The target was a helix-turn-helix transcriptional regulator from Eubacteriales, and the binder was a nanobody.

Target sequence: MNVTYKKLWKLLIDKQITAADIRRATELSSCTMSKLRHDEPVSITVLLKVAAVLDCDISDMCEFEKSSVDR

Starting nanobody: QVQLQESGGGLVQAGGSLRLSCAVSGSIGSISRMDWYRQAPGKQRELVASLIGDNFTKYADSVKGRFTITRDNAKNTVYLQMNSLKPEDTAVYYCHAVEADEEHPDLETHYWGQGTQVTVSS

The site on the target combined nonpolar helical residues (L12, I13, A19, A25, A52, V53) with charged ones (D21, R24, R37) and a loop running from Q16 to T18. Residues are numbered sequentially along each chain, not by an antibody scheme. All structures and outcomes here were computed, and none was measured in an experiment. Each design was built on the running best, initially the starting nanobody, and compared with it.

The first design combined R33H and D35Q in CDR1 with P105S in CDR3. Binder R33 and D35 had formed salt bridges with target D21 and R24, respectively, while P105 lay against target L12 and I13 and shared a backbone hydrogen bond with A19. Predicted binding was greatly reduced, and no reliable pose emerged. Losing charge pairs and a nonpolar contact together may have been too costly.

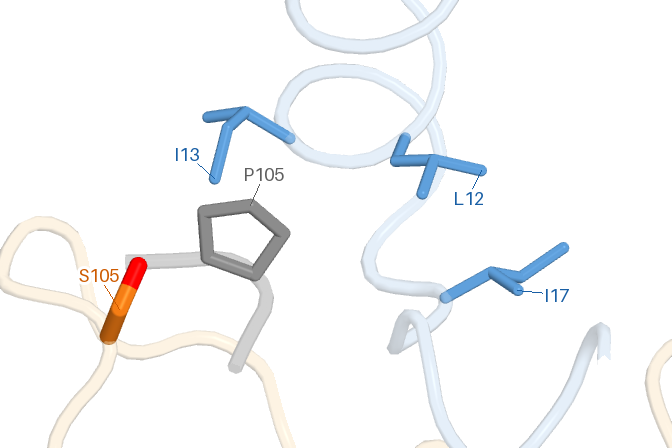
P105S is overlaid on the earlier pose near target L12, I13 and I17, with the old side chain gray, the new one orange and target residues blue. The close-ups each come from a single predicted structure, whose polar contacts are dashed; the text follows the consensus of the predictions, so the two can differ.

The next design paired S30R in CDR1 with S50R in CDR2. S30 had grazed target Q16, and S50 had hydrogen-bonded to target R24. The pair was predicted to be severely damaging. The binder could not be placed with confidence, but an arginine at position 50 would plausibly crowd and repel target R24.

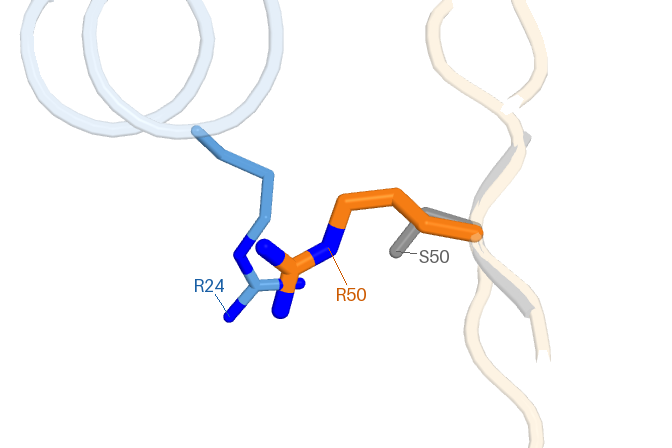
S50R is overlaid on the earlier pose beside target R24.

CDR2 then received I52Y, N55H and F56Y. I52 had rested on target D21, R24 and A25, and F56 on target A25 and V53, whereas N55 had no lasting contact. Predicted binding was improved, and this became the running best. Both tyrosines kept the old contacts, and Y56 also reached target A52. H55 hydrogen-bonded to the backbone of target A52 and V53 and lay against D55. Binder S32 gained contacts with target I17 and T18, although binder D35, Y37 and L47 let go of target R24. Broader coverage by CDR2 probably outweighed that loss, but no single swap could be credited.

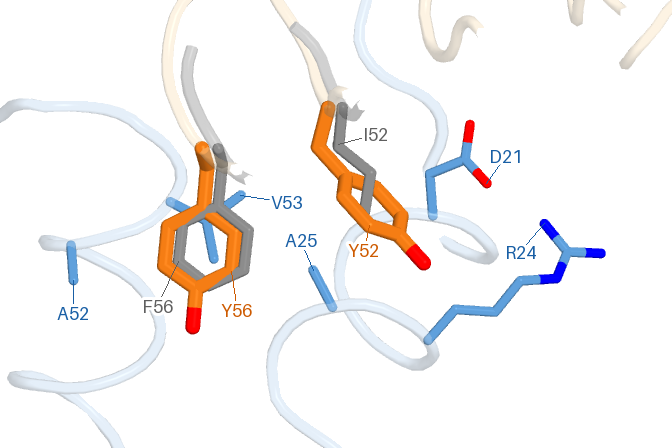
I52Y and F56Y are shown with target D21, R24, A25, A52 and V53.

R33H and Y56R changed the binder's salt bridge partner for target D21 and the ring covering target A25, A52 and V53. They were predicted to destabilize the complex greatly. No dependable pose was found. Histidine is shorter than arginine and mostly neutral, and a charge at position 56 probably suited the nonpolar patch poorly.

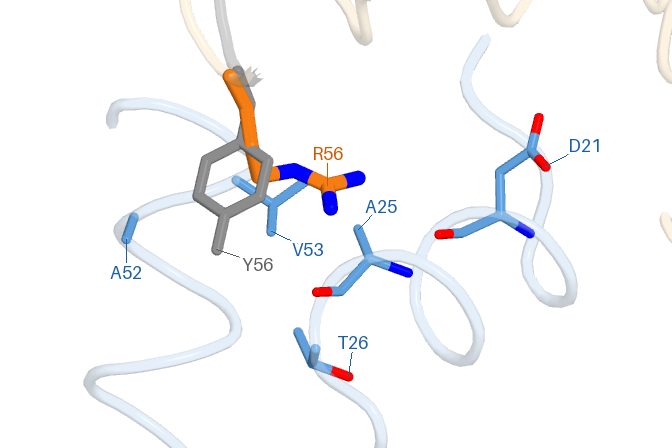
Y56R is overlaid on the earlier pose near target A25, A52 and V53.

S30T and P105L replaced the serine at the edge of target Q16 and the proline against target L12, I13 and A19. Predicted binding was sharply reduced. T30 still grazed Q16, but L105 only brushed target I13 and T18 and lost the backbone bond to A19, while binder A100 left Q16. Leucine seemed to fit badly enough to unseat CDR3.

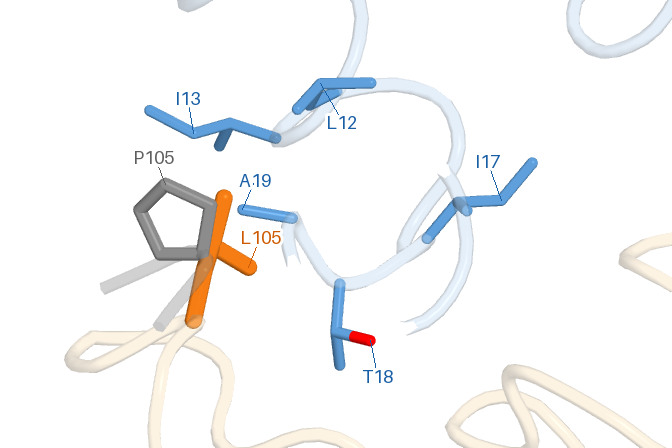
P105L is shown with target L12, I13, T18 and A19.

Another design joined S30Q, at the light contact with target Q16, to Y56E, at the ring over target A25, A52 and V53. It was predicted to be highly damaging and gave no trustworthy pose. The cost of stripping water from a carboxylate against nonpolar side chains was a likely cause.

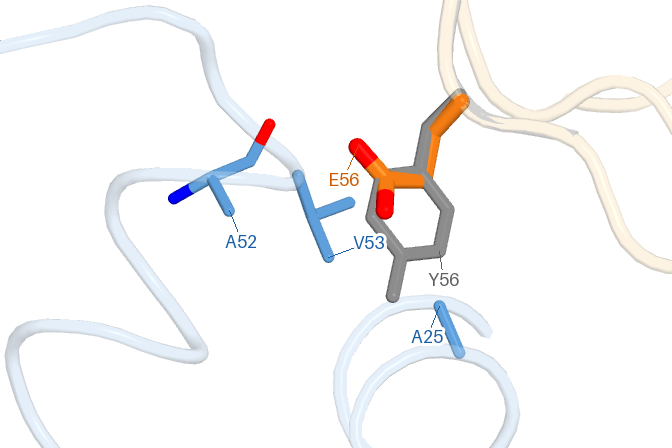
Y56E is overlaid on the earlier pose by target A25, A52 and V53.

S32Q, P105H and E108Q came next. S32 had hydrogen-bonded to target D21 and the T18 backbone, P105 had sat on target L12 and I13, and E108 had bonded to target T18 and paired with R24. Predicted binding was greatly reduced, with no clear pose. Larger residues at close contacts and the loss of a negative charge could each have contributed.

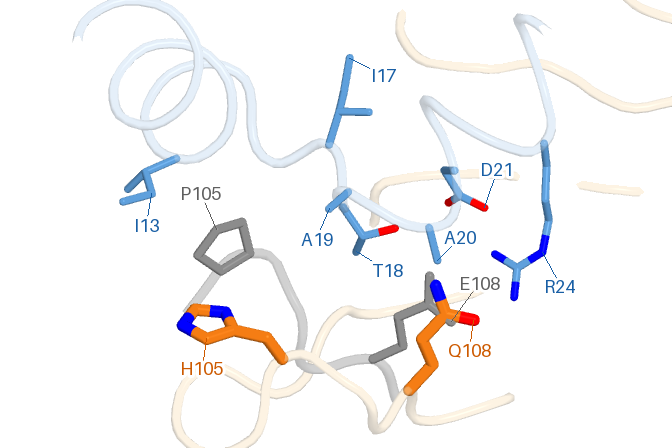
E108Q and P105H are overlaid on the earlier pose near target I13, T18, A19, D21 and R24.

R33I, G53R and D106N were tried together. R33 and D106 had formed salt bridges with target D21 and R37, and G53 in CDR2 had skimmed target I17. The swaps were predicted to destabilize the complex severely. The pose was uncertain, but neither bridge could survive, and there may have been little room for arginine in place of glycine.

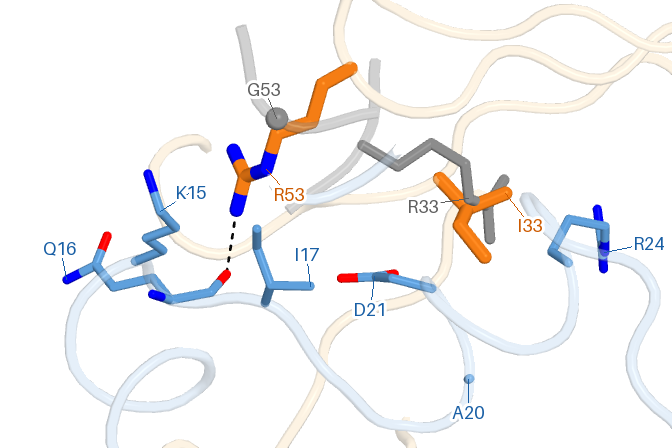
R33I and G53R are shown with target Q16, I17, D21 and R24.

S30R and P105V altered the serine near target Q16 and the proline on target L12 and I13. This pair was predicted to be advantageous and was carried into the running best. V105 preserved the proline's contacts, including the backbone bond to target A19, and now nestled against A19 as well. Binder K58 gained a hydrogen bond to the backbone of target A25, while R30 remained peripheral. Compact, branched valine probably fitted where leucine had not, although its effect was not isolated. The result also pointed to S50R as the earlier problem alongside S30R.

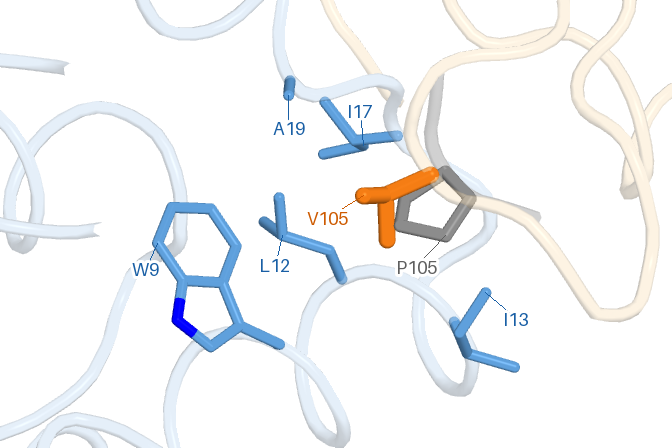
P105V is shown with target W9, L12, I13, I17 and A19.

Within CDR3, E102L replaced a glutamate that brushed target I13 and Q16, and D106S replaced the partner of target R37. Predicted binding was much reduced. L102 settled against Q16, but S106 made no stable contact, binder A100 lost Q16, and binder V105 drew away from target L12 and A19. The salt bridge may have helped hold the whole loop in place.

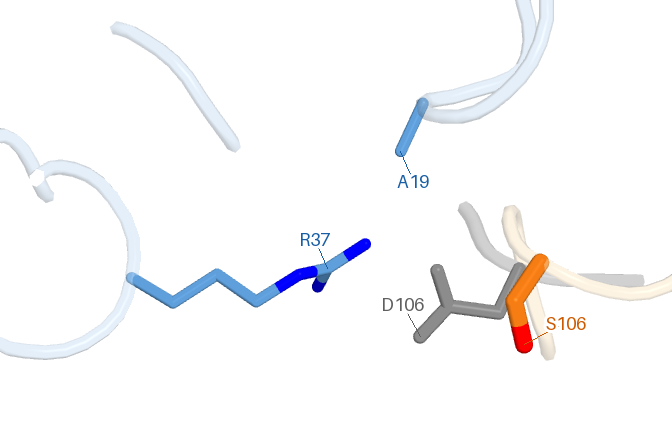
D106S is shown with target A19 and R37.

The following design contained R33V, Y52W and Y56F. R33 had paired with target D21, Y52 had covered target D21, R24 and A25, and Y56 had covered target A25, A52 and V53. The set was predicted to be very damaging, and no convincing pose resulted. Because phenylalanine had served at position 56 originally, the lost charge or the bulky tryptophan seemed likelier causes.

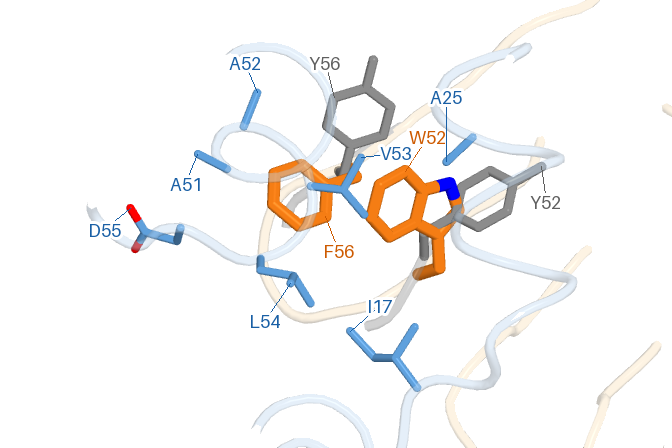
Y56F and Y52W are overlaid on the earlier pose near target I17, A25, A52 and V53.

I28T changed a CDR1 residue with no persistent contact, and A100M a CDR3 residue resting on target Q16. Predicted binding was reduced. M100 spread across target I13, Q16, I17 and T18, T28 stayed clear of the target, and binder V105 lost its snug fit against target A19. The contacts did not clearly explain the decline.

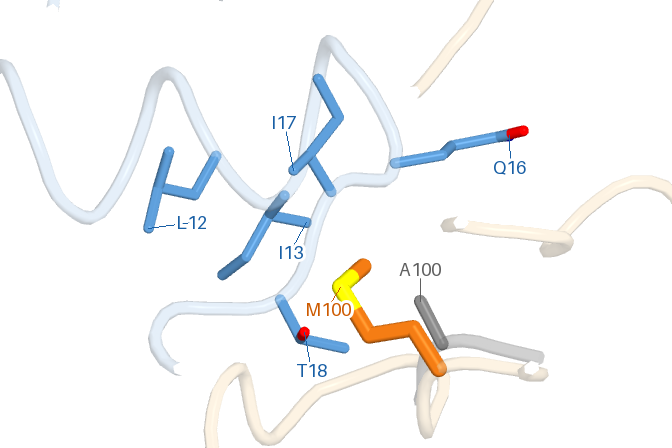
A100M is shown with target I13, Q16, I17 and T18.

I31R, Y56D and E102V spanned all three CDRs. I31 had lightly touched target Q16, E102 had skimmed target I13 and Q16, and Y56 had lain over target A25, A52 and V53. The design was predicted to destabilize the complex strongly and had no reliable pose. As with arginine and glutamate, a charge at position 56 was a plausible culprit, though it never came alone.

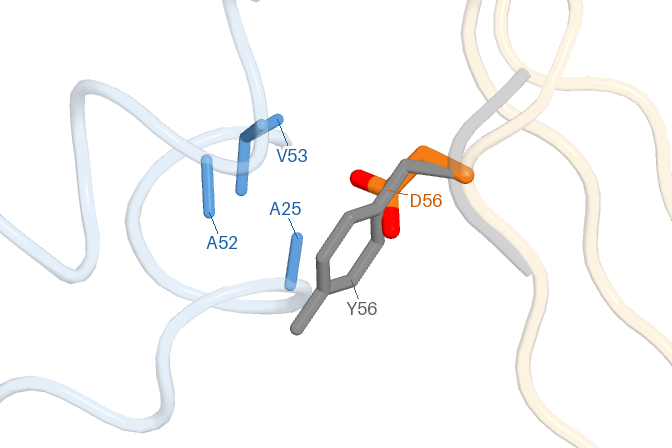
Y56D is overlaid on the earlier pose by target A25, A52 and V53.

Y52Q, G53A and H104Q followed. Y52 had lain across target D21, R24 and A25, while G53 and H104 just reached target I17 and I13, respectively. Predicted binding was greatly reduced. With the pose unresolved, loss of the broad aromatic face was only a possible explanation, as was crowding at position 53.

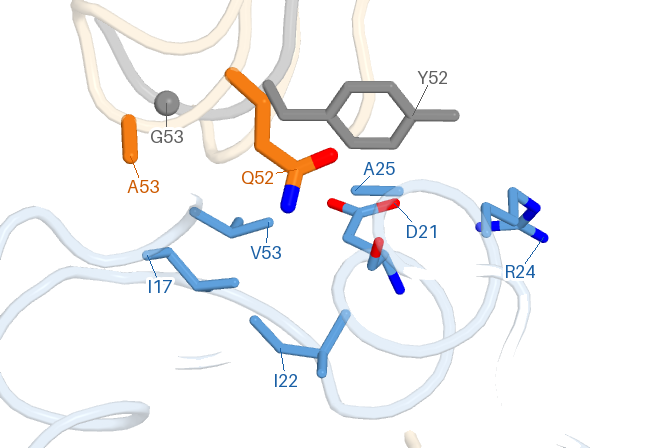
Y52Q and G53A are shown with target I17, D21, R24 and A25.

S32F replaced the serine tucked against target I17, T18 and D21, and E102I the glutamate bordering target I13 and Q16. Together they were predicted to be severely damaging, leaving the binder's placement uncertain. A phenyl ring cannot make the hydrogen bonds of a serine hydroxyl and was probably too large for the space.

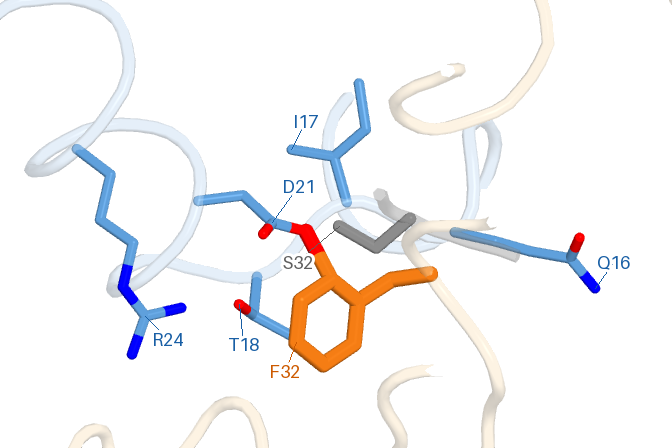
S32F is shown with target Q16, I17, T18 and D21.

I31V and E102L affected marginal contacts, both with target Q16 and the latter also with I13. They were predicted to destabilize the complex. Both new residues stayed marginal, but binder S32 lost contact with target I17. Shortening its neighbor may have shifted CDR1.

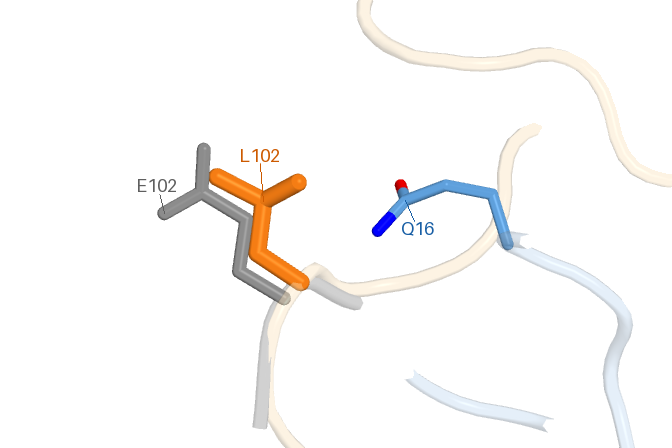
E102L is shown beside target Q16.

I31L, A100M and D101A were then combined. A100 had rested on target Q16, I31 had grazed it, and D101 had grazed both it and target I13. Predicted binding was improved, making this the running best. M100 again reached target I13, Q16, I17 and T18, this time without loosening binder V105 from target A19. L31 remained peripheral, and A101 had no consistent contact. Since A100M had also appeared in a less favorable design, its accompanying swaps apparently mattered, perhaps through loop shape.

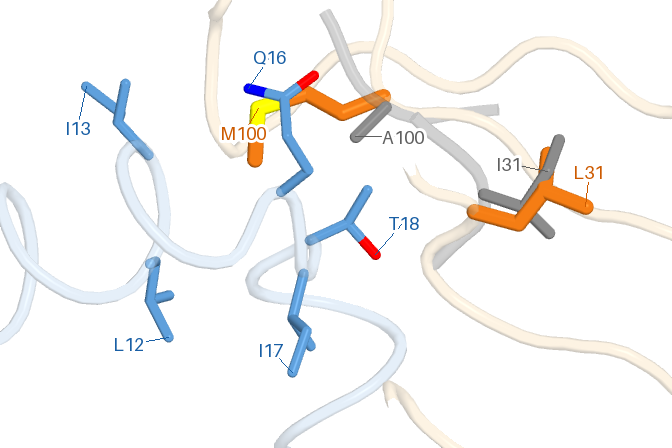
A100M and I31L are shown with target I13, Q16, I17 and T18.

R33A and D106A changed the binder residues paired with target D21 and R37. The swaps were predicted to be strongly damaging. A33 scarcely reached target D21 and R24, A106 held no contact, and binder V105 slipped from target I13. This suggested that at least one of the salt bridges was important.

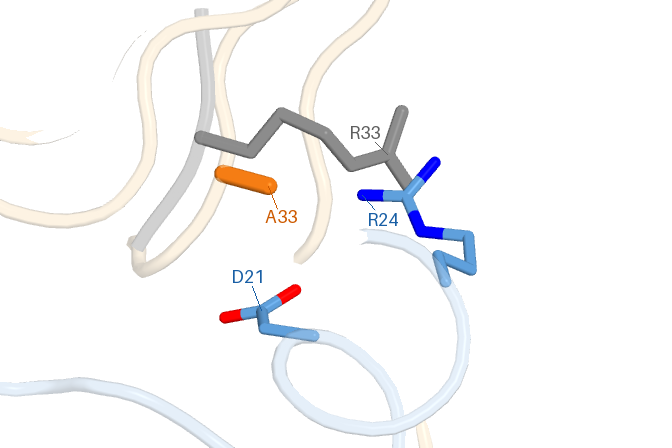
R33A is shown with target D21 and R24.

Another design carried S32G, Y52I and M100S. S32 had bonded to target T18 and D21, Y52 had covered target D21, R24 and A25, and M100 had spanned target I13 and the adjoining loop. Predicted binding was sharply reduced. G32 and S100 made backbone hydrogen bonds with target Q16, I52 moved to target I17, and binder Y56 lost target A52. The interface appeared to have shifted, with new bonds failing to make up for the smaller side chains.

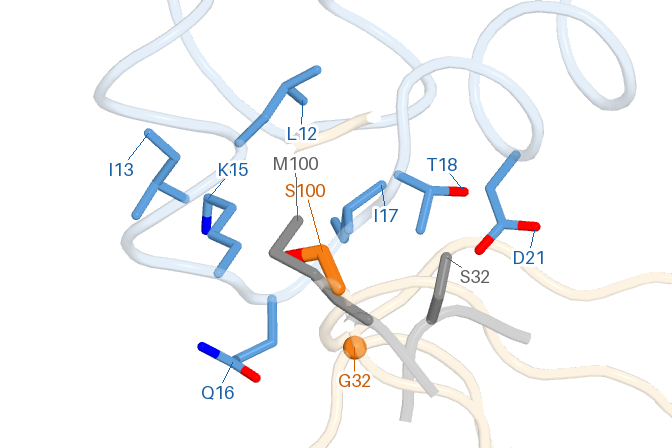
M100S and S32G are shown with target I13, Q16, I17, T18 and D21.

The best design overall carried S30R, I31L, I52Y, N55H, F56Y, A100M, D101A and P105V. Its predicted binding was greatly improved over the start, and its interface was modelled with confidence.

Final nanobody: QVQLQESGGGLVQAGGSLRLSCAVSGSIGRLSRMDWYRQAPGKQRELVASLYGDHYTKYADSVKGRFTITRDNAKNTVYLQMNSLKPEDTAVYYCHAVEMAEEHVDLETHYWGQGTQVTVSS

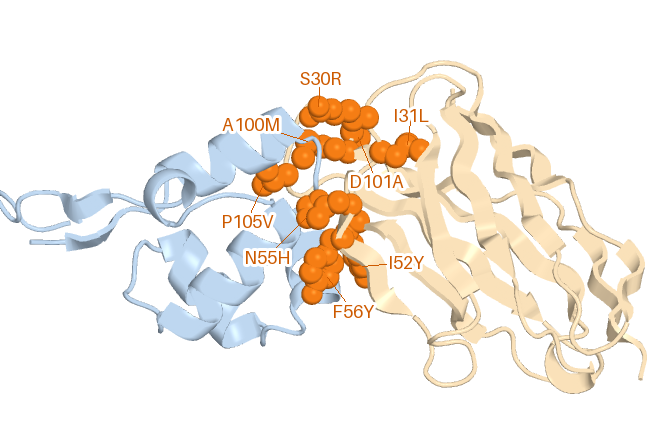
The final complex is shown with the target pale blue, the binder pale orange and side chains that differ from the start as orange spheres.

For this target, the predictions favored close nonpolar contact framed by matched charges. In CDR2, that meant tyrosines at 52 and 56 around target A25 and V53, with H55 reaching the target backbone. In CDR3, it meant a compact valine at 105 against target L12, I13 and A19 and, in the company of L31 and A101, a methionine at 100 along the target loop. The favored designs kept a small hydrogen-bonding serine at 32, and the best paired binder R33, K58, D106 and E108 with target D21, E27, R37 and R24, respectively.

The predictions disfavored designs that removed the charge at binder position 33 or 106, enlarged 32, put arginine at 50 or any tested charge at 56, replaced Y52 or E102, or used leucine, histidine or serine at 105. Because swaps always came in groups, these preferences were best supported where different combinations agreed, as at positions 33, 56 and 106.